How does a small protein grip a surface that offers both exposed backbone and short, nonpolar side chains, with charges scattered around the rim? Backbone needs hydrogen-bond partners, nonpolar patches need close cover, and charges need water or a complementary neighbor. That is the problem at this site on a host attachment protein from Elioraea.

Target sequence: MPKKTEVLVLVADAARGELLRRGRGARPFETVATFSNPDARLPNRKLGEARPGRTHESVGPRRSAIEPRSTPRSHALVAFANALAAALDGSVKEEPGTRLVLAAPPRLLRMIEARLPKKSAAAITRTVPKDLTRLPRLALQERLAEIIATPA

Starting minibinder, 67 residues: ESNKRLRYIYKYVVEAAGDLLEKGSPEFKKNDDGSRTLIIRLKYKDGSEVTIEITLSAKAAEEEEEQ

A model of the two together, with the target as the first chain:
């Protein structure tokens, strides 16, 4: 019998995420993918890179007044939630019967849930509204095992 | 059969990016430890750019290479 994912866990915050799976008989959880959102920390660096004269006091007329900008950080969070939700949706669609456990800060959890189709959201058996990305590896394994063993 | 499952993560993420996906994106790179990273660049109308990186573990990357 091929090994089958029974539980897929997402552990994420605004800047990073990790997908872990546990199949029948599997111990510990296996990391299958990680996600990075580097632009959560760098909104203005690309816009105003510090070179002398590059503060747009330099030569030439401005074309810039016609290109207003919003903060890239807000786009980065939405894009990240979209990517995380897409990965979860794909997992449920490609392996029906997979249960989802989501661990992330409350706002990110809400964003991910809002972006999941109804059928994939129904696979969520547990949510943990905490940022677990900072746990050491052993502590994360123990926490995830406790979460899976405890009925919601 | 099992190795097909992990590659779909990239497909679904790229499809979700839709029209925001910059020309020339996504990019793939193979890391020294055998893992693989998909790099997705998004361009918004306000001129801002966002990069999302997704790395399949070395085991998942090995399954992808068979494709």
């Amino acid at each position: 019998m091929p090994k089958k994912t029974e539980v897929l866990v997402l552990v994420a915050d605004a800047a990073r995420g990790e997908l872990l799976r546990r199949g029948r008989g599997a111990r510990p959880f296996e990391t299958v993918a990680t996600f990075s959102n580097p632009d959560a920390r760098l909104p203005n660096r690309k816009l105003g890179e510090a070179r002398p004269g590059r503060t747009h006091e330099s030569v030439g007329p401005r074309r810039s007044a016609i290109e207003p900008r919003s903060t890239p950080r807000s786009h980065a969070l939405v894009a990240f939630a979209n990517a995380l939700a897409a990965a979860l949706d794909g997992s449920v669609k490609e392996e029906p019967g997979t249960r989802l456990v989501l661990a992330a800060p409350p706002r990110l959890l809400r964003m991910i849930e809002a972006r999941l189709p109804k059928k994939s959201a129904a696979a969520i058996t547990r949510t943990v509204p905490k940022d677990l990305t900072r746990l050491p590896r052993l502590a994360l394994q123990e926490r995830l095992a406790e979460i899976i063993a405890t009925p919601a | 059969e099992s190795n097909k499952r992990l590659r779909y993560i990239y497909k679904y993420v790229v499809e979700a990016a839709g029209d925001l996906l910059e020309k020339g994106s996504p990019e793939f790179k193979k890391n020294d430890d055998g893992s693989r990273t998909l790099i997705i660049r998004l361009k918004y109308k306000d001129g801002s750019e966002v990069t999302i990186e997704i790395t399949l573990s070395a085991k998942a990357a090995e399954e992808e290479e068979e494709q």

The binder lays its third strand along the target's strand around Thr34 and its first helix against the target's helix around Ala86. Every structure and verdict here comes from computed models of the interface, with no affinity measured. Each mutant is compared with the reference, the best design so far.

## Mutant 1: position 5

Q: What does p.Arg5His, a shorter and mostly uncharged side chain in the first helix, do?

A: Predicted affinity is about the same, so the reference stays. Arg5 forms a salt bridge with target Glu95. His5 instead touches Glu95 and hydrogen-bonds to it and to target Arg21, which may compensate.

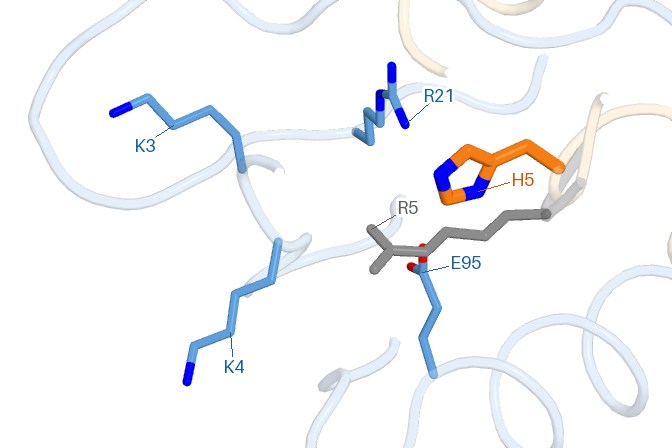
The p.Arg5His swap near target Arg21 and Glu95, with the old side chain gray, the new one orange and target residues blue. Here and below, any dashes link polar atoms that lie close in one sampled model; only those that persist from model to model count as bonds in the text.

## Mutant 2: positions 51 and 55

Q: How do p.Thr51Tyr and p.Thr55Tyr fare in the third strand?

A: The pair is computed to be strongly unfavorable and is dropped. Position 51 trades its backbone hydrogen bond to target Asp39 for contact with Pro38. Position 55 stays paired with target Thr34, but binder Ser57 loses its bond to the target's Thr31 backbone. The strand pairing seems to fray, though neither swap can be singled out.

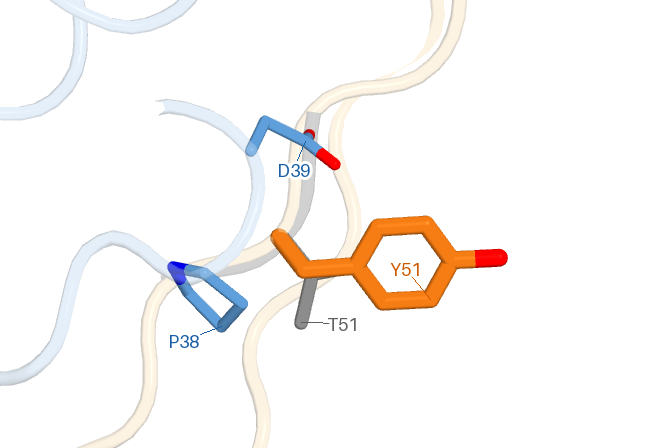
The p.Thr51Tyr swap beside target Pro38 and Asp39.

## Mutant 3: position 8

Q: What happens when p.Tyr8Phe removes a hydroxyl from the first helix?

A: The swap is computed to be neutral and is not kept. The ring still rests on target Gly90, Ser91 and Glu94, while the hydrogen bond to Ser91 disappears. That bond apparently adds little.

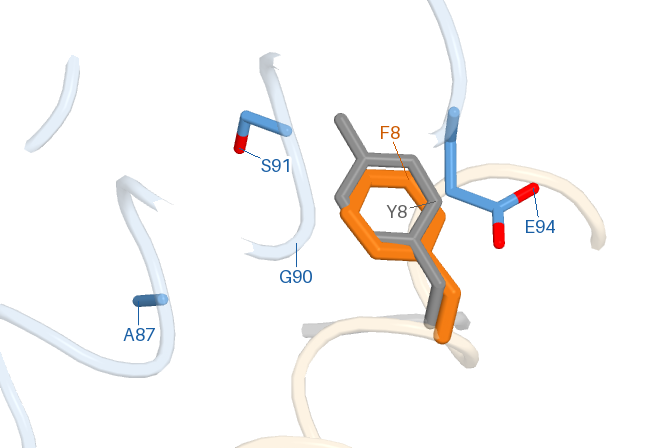
The p.Tyr8Phe swap with target Gly90, Ser91 and Glu94.

## Mutant 4: position 4

Q: Does p.Lys4Arg, one positive residue for another in the first helix, matter?

A: It is expected to enhance affinity, and this mutant becomes the reference. Binder Lys4 has no steady partner, whereas Arg4 forms a salt bridge with target Glu94, plausibly because its broad guanidinium group suits a carboxylate. Binder Tyr8 leaves target Ser91 to rest on Ala86 and hydrogen-bond to Asp89 and Lys93, while binder Arg5 loses its bridge to target Glu95. The gain may reflect this whole rearrangement.

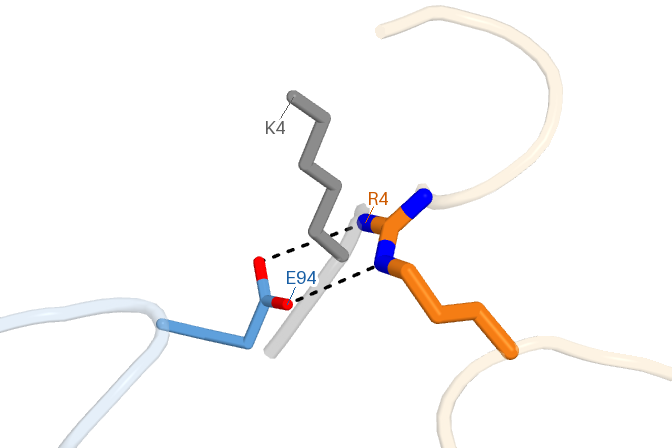
The p.Lys4Arg swap near target Glu94, with the old binder laid onto the new pose.

## Mutant 5: position 53

Q: What follows from p.Glu53Asn, which removes a charge from the third strand?

A: Predicted affinity is lower, and Glu53 stays. Either residue pairs with the target's Ser36 backbone, so local contacts do not explain the drop. Farther away, binder Tyr8 slips from target Ala86, Asp89 and Lys93 back toward Ser91.

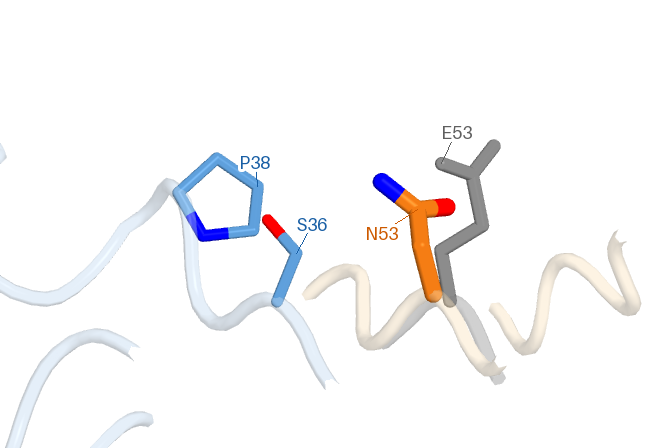
The p.Glu53Asn swap beside target Ser36 and Pro38.

## Mutant 6: position 56

Q: How does the third strand respond to an isomer, p.Leu56Ile?

A: This is a much poorer predicted binder, so Leu56 remains. Leucine sits against target Val32, while isoleucine only grazes Val32 and Ala33. The pose shifts, and binder Arg4 loses target Glu94. Branching nearer the backbone probably spoils the fit despite equal size.

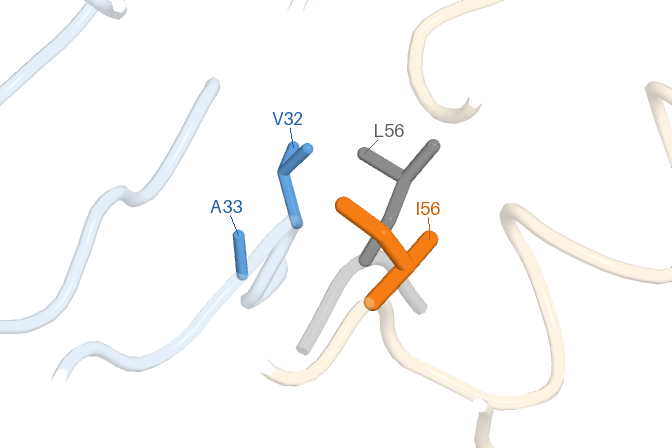
The p.Leu56Ile swap with target Val32 and Ala33.

## Mutant 7: position 8

Q: What about a smaller, polar ring in the first helix, p.Tyr8His?

A: Predicted affinity hardly changes, and the reference stands. His8 keeps tyrosine's contact with target Ala86 and hydrogen bond to Asp89, but gives up Gly90 and Lys93. Meanwhile binder Glu63 gains a salt bridge with target Lys4, which binder Lys59 also approaches. Position 8 seems to accept several rings.

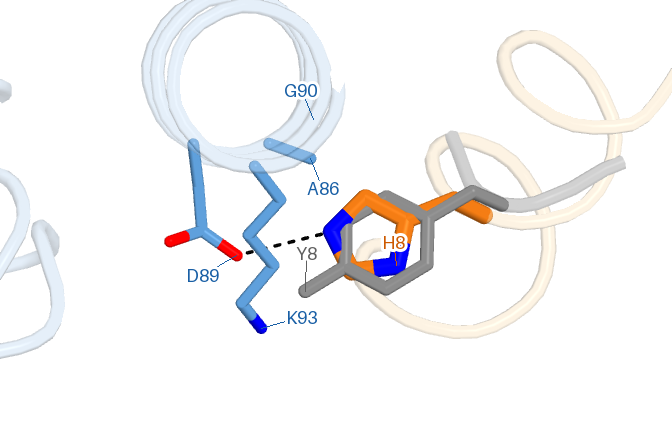
The p.Tyr8His swap with target Ala86, Asp89, Gly90 and Lys93.

## Mutant 8: positions 46 and 55

Q: What comes of p.Asp46Tyr in a loop together with p.Thr55Leu in the third strand?

A: They are expected to reduce affinity sharply and are discarded. Asp46 hydrogen-bonds to target Thr71 and His75, whereas Tyr46 finds no lasting partner. Leu55 preserves the backbone pairing with target Thr34, but the pose moves and binder Arg4 parts from target Glu94. Losing the aspartate's bonds is a plausible cause, although both large setbacks from changing Thr55 leave that swap under suspicion too.

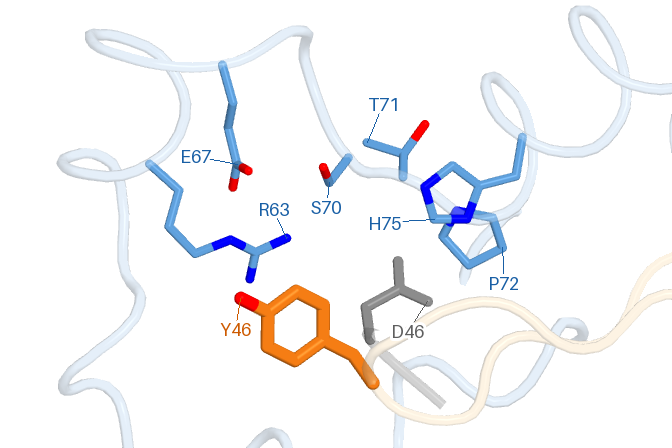
The p.Asp46Tyr swap near target Thr71, Pro72 and His75.

## Mutant 9: position 5

Q: How does p.Arg5Lys, which keeps the charge in the first helix, compare?

A: It is computed to be unfavorable and is set aside. In this reference, Arg5 just brushes target Val32 and Ser91. Lys5 makes a salt bridge with target Glu95, but the binder shifts, breaking Arg4's bridge to target Glu94 and Tyr8's hold on target Ala86 and Asp89. The new bridge apparently fails to repay those losses.

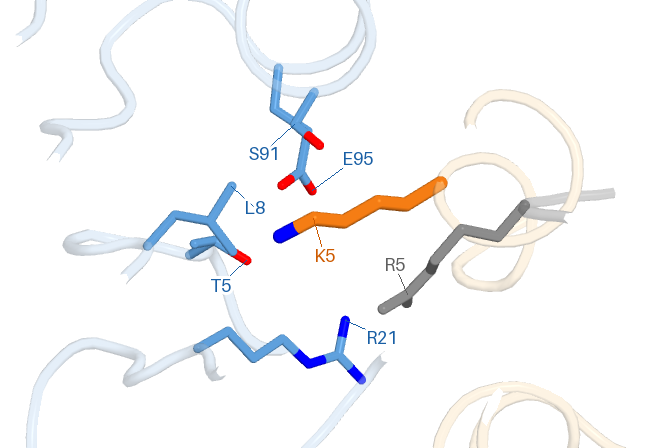
The p.Arg5Lys swap near target Ser91 and Glu95, with the old binder laid onto the new pose.

## Mutant 10: positions 8 and 13

Q: What do p.Tyr8His and p.Val13Tyr do together in the first helix?

A: They give a poorer predicted binder, which is not kept. His8 holds target Asp89 and Gly90 but loses Ala86 and Lys93. Val13 touches target Asn82 and Ala83, whereas Tyr13 touches only Asn82, and binder Tyr12 loses that residue. Since p.Tyr8His alone is neutral, the bulk at position 13 is the likelier cause.

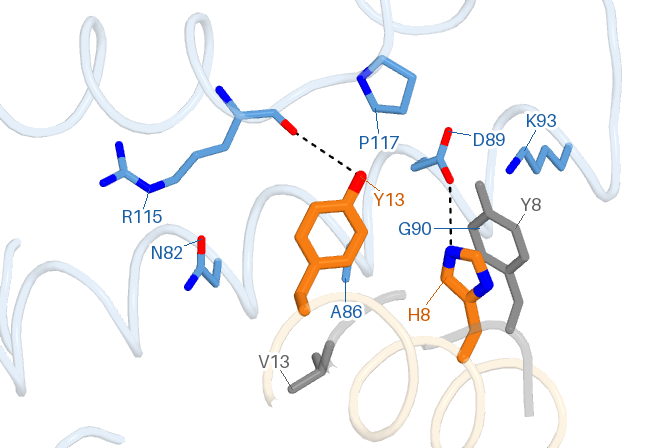
The p.Tyr8His and p.Val13Tyr swaps near target Asn82, Ala86, Asp89 and Gly90.

## Mutant 11: position 47

Q: What does p.Gly47Trp, a leap in size at the start of the third strand, change?

A: Predicted affinity stays level, and so does the reference. Neither residue holds a steady target contact, which probably explains the tolerance. Binder Ile52 loses its contact with target Asn37 at no evident cost.

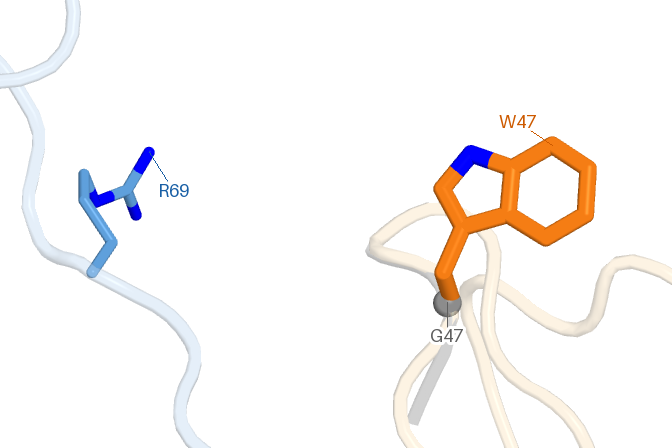
The p.Gly47Trp swap with target Arg69.

## Mutant 12: position 48

Q: And an aromatic ring one residue along, p.Ser48Phe?

A: Predicted affinity is far lower, so serine stays. Ser48 touches target Pro72, and Phe48 reaches His75 as well. Yet the pose shifts: binder Arg4 and Tyr8 lose their links to target Glu94 and Asp89, and binder Arg5 meets target Glu95 while nearing the like charge of Arg21. The cost seems to lie in this displacement.

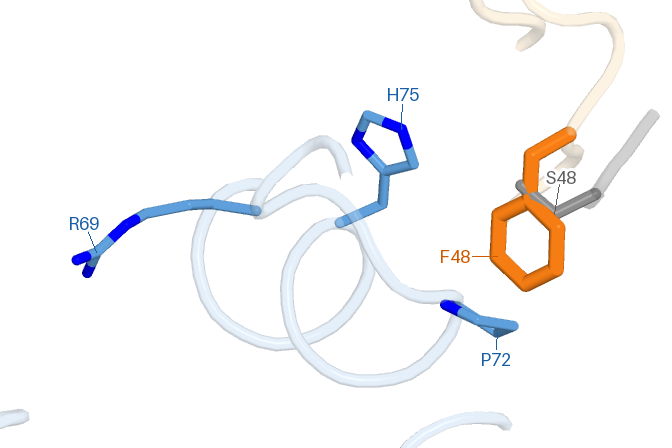
The p.Ser48Phe swap beside target Pro72 and His75.

## Mutant 13: positions 5 and 47

Q: How do p.Arg5Tyr in the first helix and p.Gly47Asp in the third strand combine?

A: The pair is expected to reduce affinity and is left behind. Unlike the loosely placed arginine, Tyr5 hydrogen-bonds to target Thr5 and Glu95 and lies against Arg21 and Val32. Asp47, like glycine, has no steady partner. The binder again moves and loses Arg4's bridge to target Glu94, echoing p.Arg5Lys, though the two swaps are not separated.

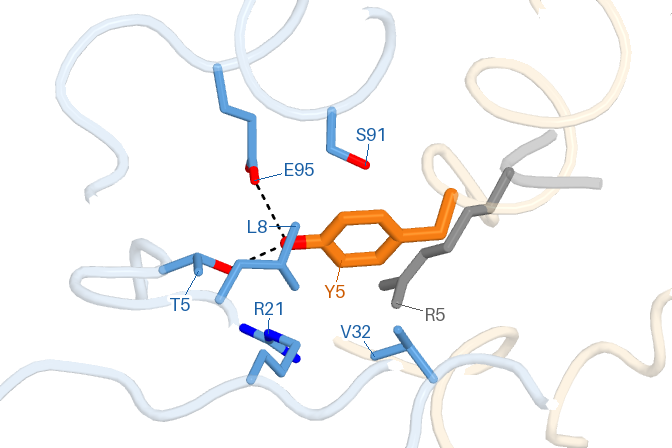
The p.Arg5Tyr swap with target Thr5, Arg21, Val32 and Glu95, with the old binder laid onto the new pose.

## Mutant 14: position 63

Q: What is the effect of p.Glu63His in the second helix?

A: It is computed to be highly unfavorable, and Glu63 remains. Glutamate forms a salt bridge with target Arg21, while histidine makes no stable contact. Binder Arg5 now lies near that positive Arg21, and binder Arg4 loses target Glu94. A negative partner for Arg21 appears to help hold the arrangement together.

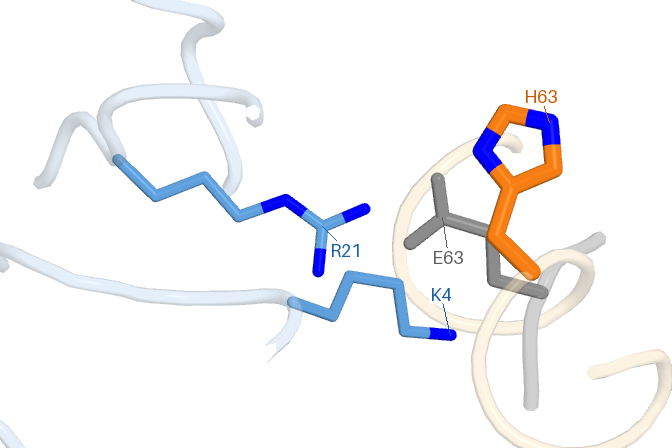
The p.Glu63His swap near target Lys4 and Arg21, with the old binder laid onto the new pose.

## Mutant 15: positions 12 and 56

Q: What results from p.Tyr12Ile in the first helix with p.Leu56Phe in the third strand?

A: The mutant is a far poorer predicted binder and is dropped. Tyr12 covers target Asn82 and Ala86 and hydrogen-bonds to the Arg115 backbone; Ile12 touches just Ala86 and Asp89. Position 56 moves from target Val32 to Ala33, and binder Tyr8 loses target Ala86, Asp89 and Lys93. Either swap could be responsible, though p.Leu56Ile already suggests that position 56 is sensitive.

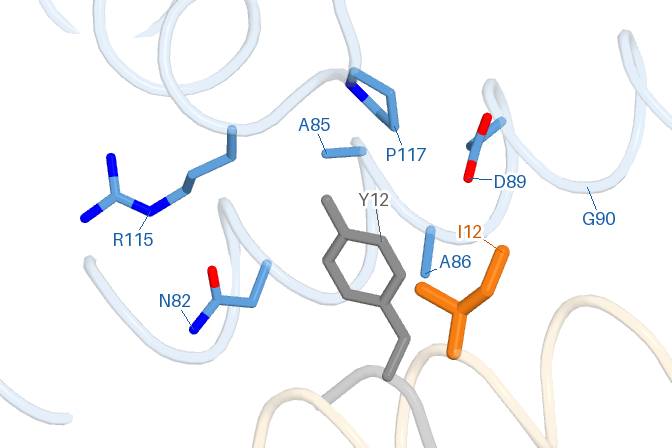
The p.Tyr12Ile swap with target Asn82, Ala86, Asp89 and Arg115.

## Mutant 16: positions 12 and 16

Q: What results from p.Tyr12Phe with p.Ala16Gln, both in the first helix?

A: Predicted affinity is higher, and both swaps enter the reference. Phe12 gives up the hydrogen bond to target Arg115, keeps Asn82 and Ala86, and adds Pro117, a natural partner for an aromatic face. Gln16 lies against target Asn82, which alanine scarcely reaches. Fuller coverage probably helps, but the credit belongs to the pair.

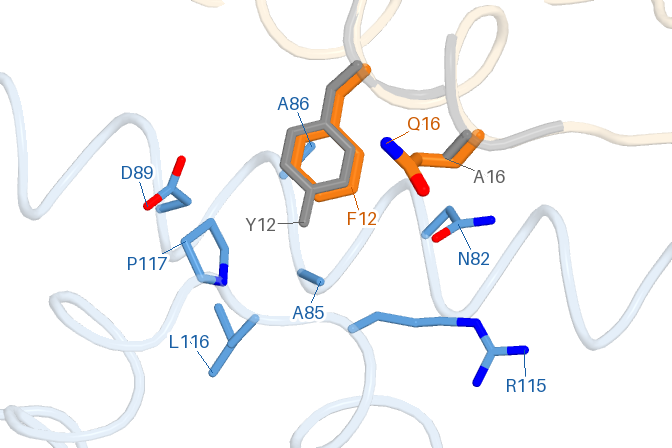
The p.Tyr12Phe and p.Ala16Gln swaps with target Asn82, Ala86, Arg115 and Pro117.

## Mutant 17: positions 48 and 54

Q: How does p.Ser48Phe behave on this reference, joined by p.Ile54Leu in the same strand?

A: The combination is computed to be neutral and is not adopted. Phe48 again adds target His75 to Pro72, Leu54 sits on target Phe35 as isoleucine does, and binder Phe12 gains target Ala85. The earlier penalty for Phe48 thus depends on context; either Leu54 or the updated helix might relieve it.

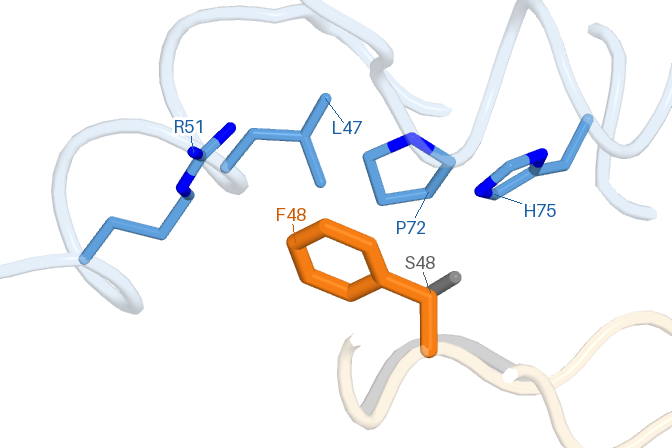
The p.Ser48Phe swap near target Pro72 and His75.

## Mutant 18: positions 11 and 59

Q: What do p.Lys11Asn in the first helix and p.Lys59Arg in the second achieve?

A: They are expected to leave affinity much as it is, and the reference holds. Position 11 has no steady target contact either way. Arg59, like lysine, bridges to target Glu30 while near the positive Arg21, so either base seems to serve. Binder Glu63 is no longer close to target Glu30, without evident benefit.

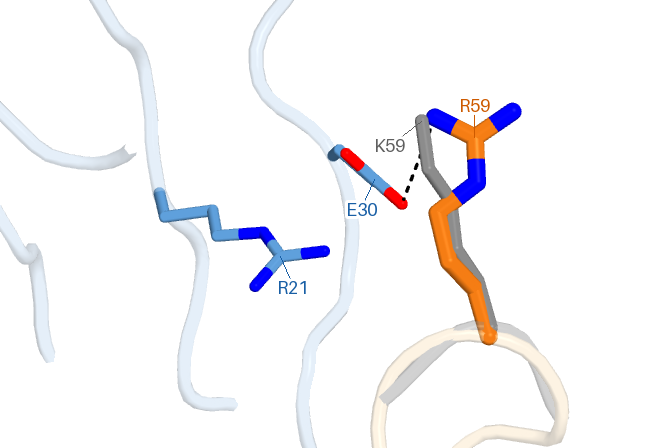
The p.Lys59Arg swap with target Arg21 and Glu30.

## Mutant 19: position 48

Q: What if the third strand loses a hydroxyl through p.Ser48Ala?

A: Predicted affinity is essentially unchanged, so the swap is not kept. Ala48 retains target Pro72 and also touches His75. The serine hydroxyl appears dispensable.

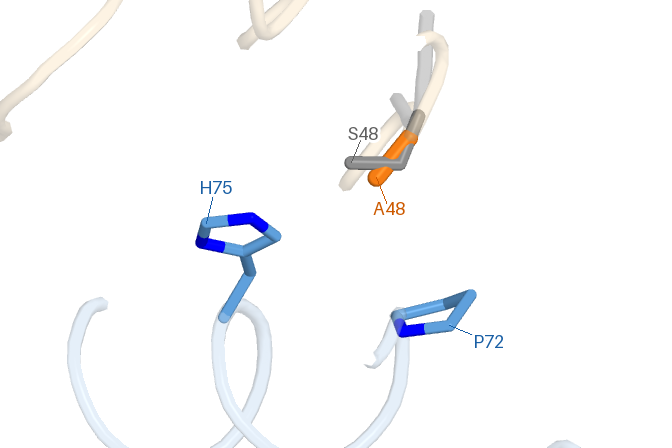
The p.Ser48Ala swap beside target Pro72 and His75.

## What the target wants

The best design is mutant 16, carrying p.Lys4Arg, p.Tyr12Phe and p.Ala16Gln. It is a much better predicted binder than the start, with a confidently modelled interface.

Final sequence: ESNRRLRYIYKFVVEQAGDLLEKGSPEFKKNDDGSRTLIIRLKYKDGSEVTIEITLSAKAAEEEEEQ

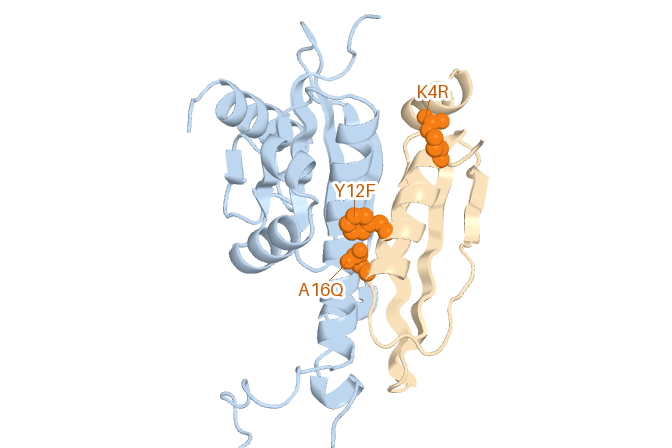
The final complex, with the target pale blue, the binder pale orange and the side chains that differ from the start as orange spheres.

The predictions favor an intact third strand, with binder residues 51, 53, 55 and 57 making backbone hydrogen bonds to target Asp39, Ser36, Thr34 and Val32. Binder Val50, Ile52 and Ile54 supply nonpolar cover for target Ala76, Phe80 and Phe35, while binder Tyr44 and Asp46 meet target His75. Leucine at 56 and glutamate at 53 are preferred to the alternatives tried.

On the first helix, the models favor a ring at 8, compact nonpolar residues such as Ile9 and Val13, and Phe12 together with Gln16 over target Asn82, Ala86 and Pro117. At the rim, they favor binder Arg4 for target Glu94, a positive residue at 59 for target Glu30, and binder Glu63 for target Arg21.

They discourage bulk at 13, losing the charge at 63, and the paired swaps that put large side chains at 55 and at 46 or 51. A large ring at 48 is risky and brings no predicted gain. New contacts, such as those from position 5 to target Glu95, bring no predicted benefit here when they come with a shifted pose that breaks the links of binder Arg4 and Tyr8.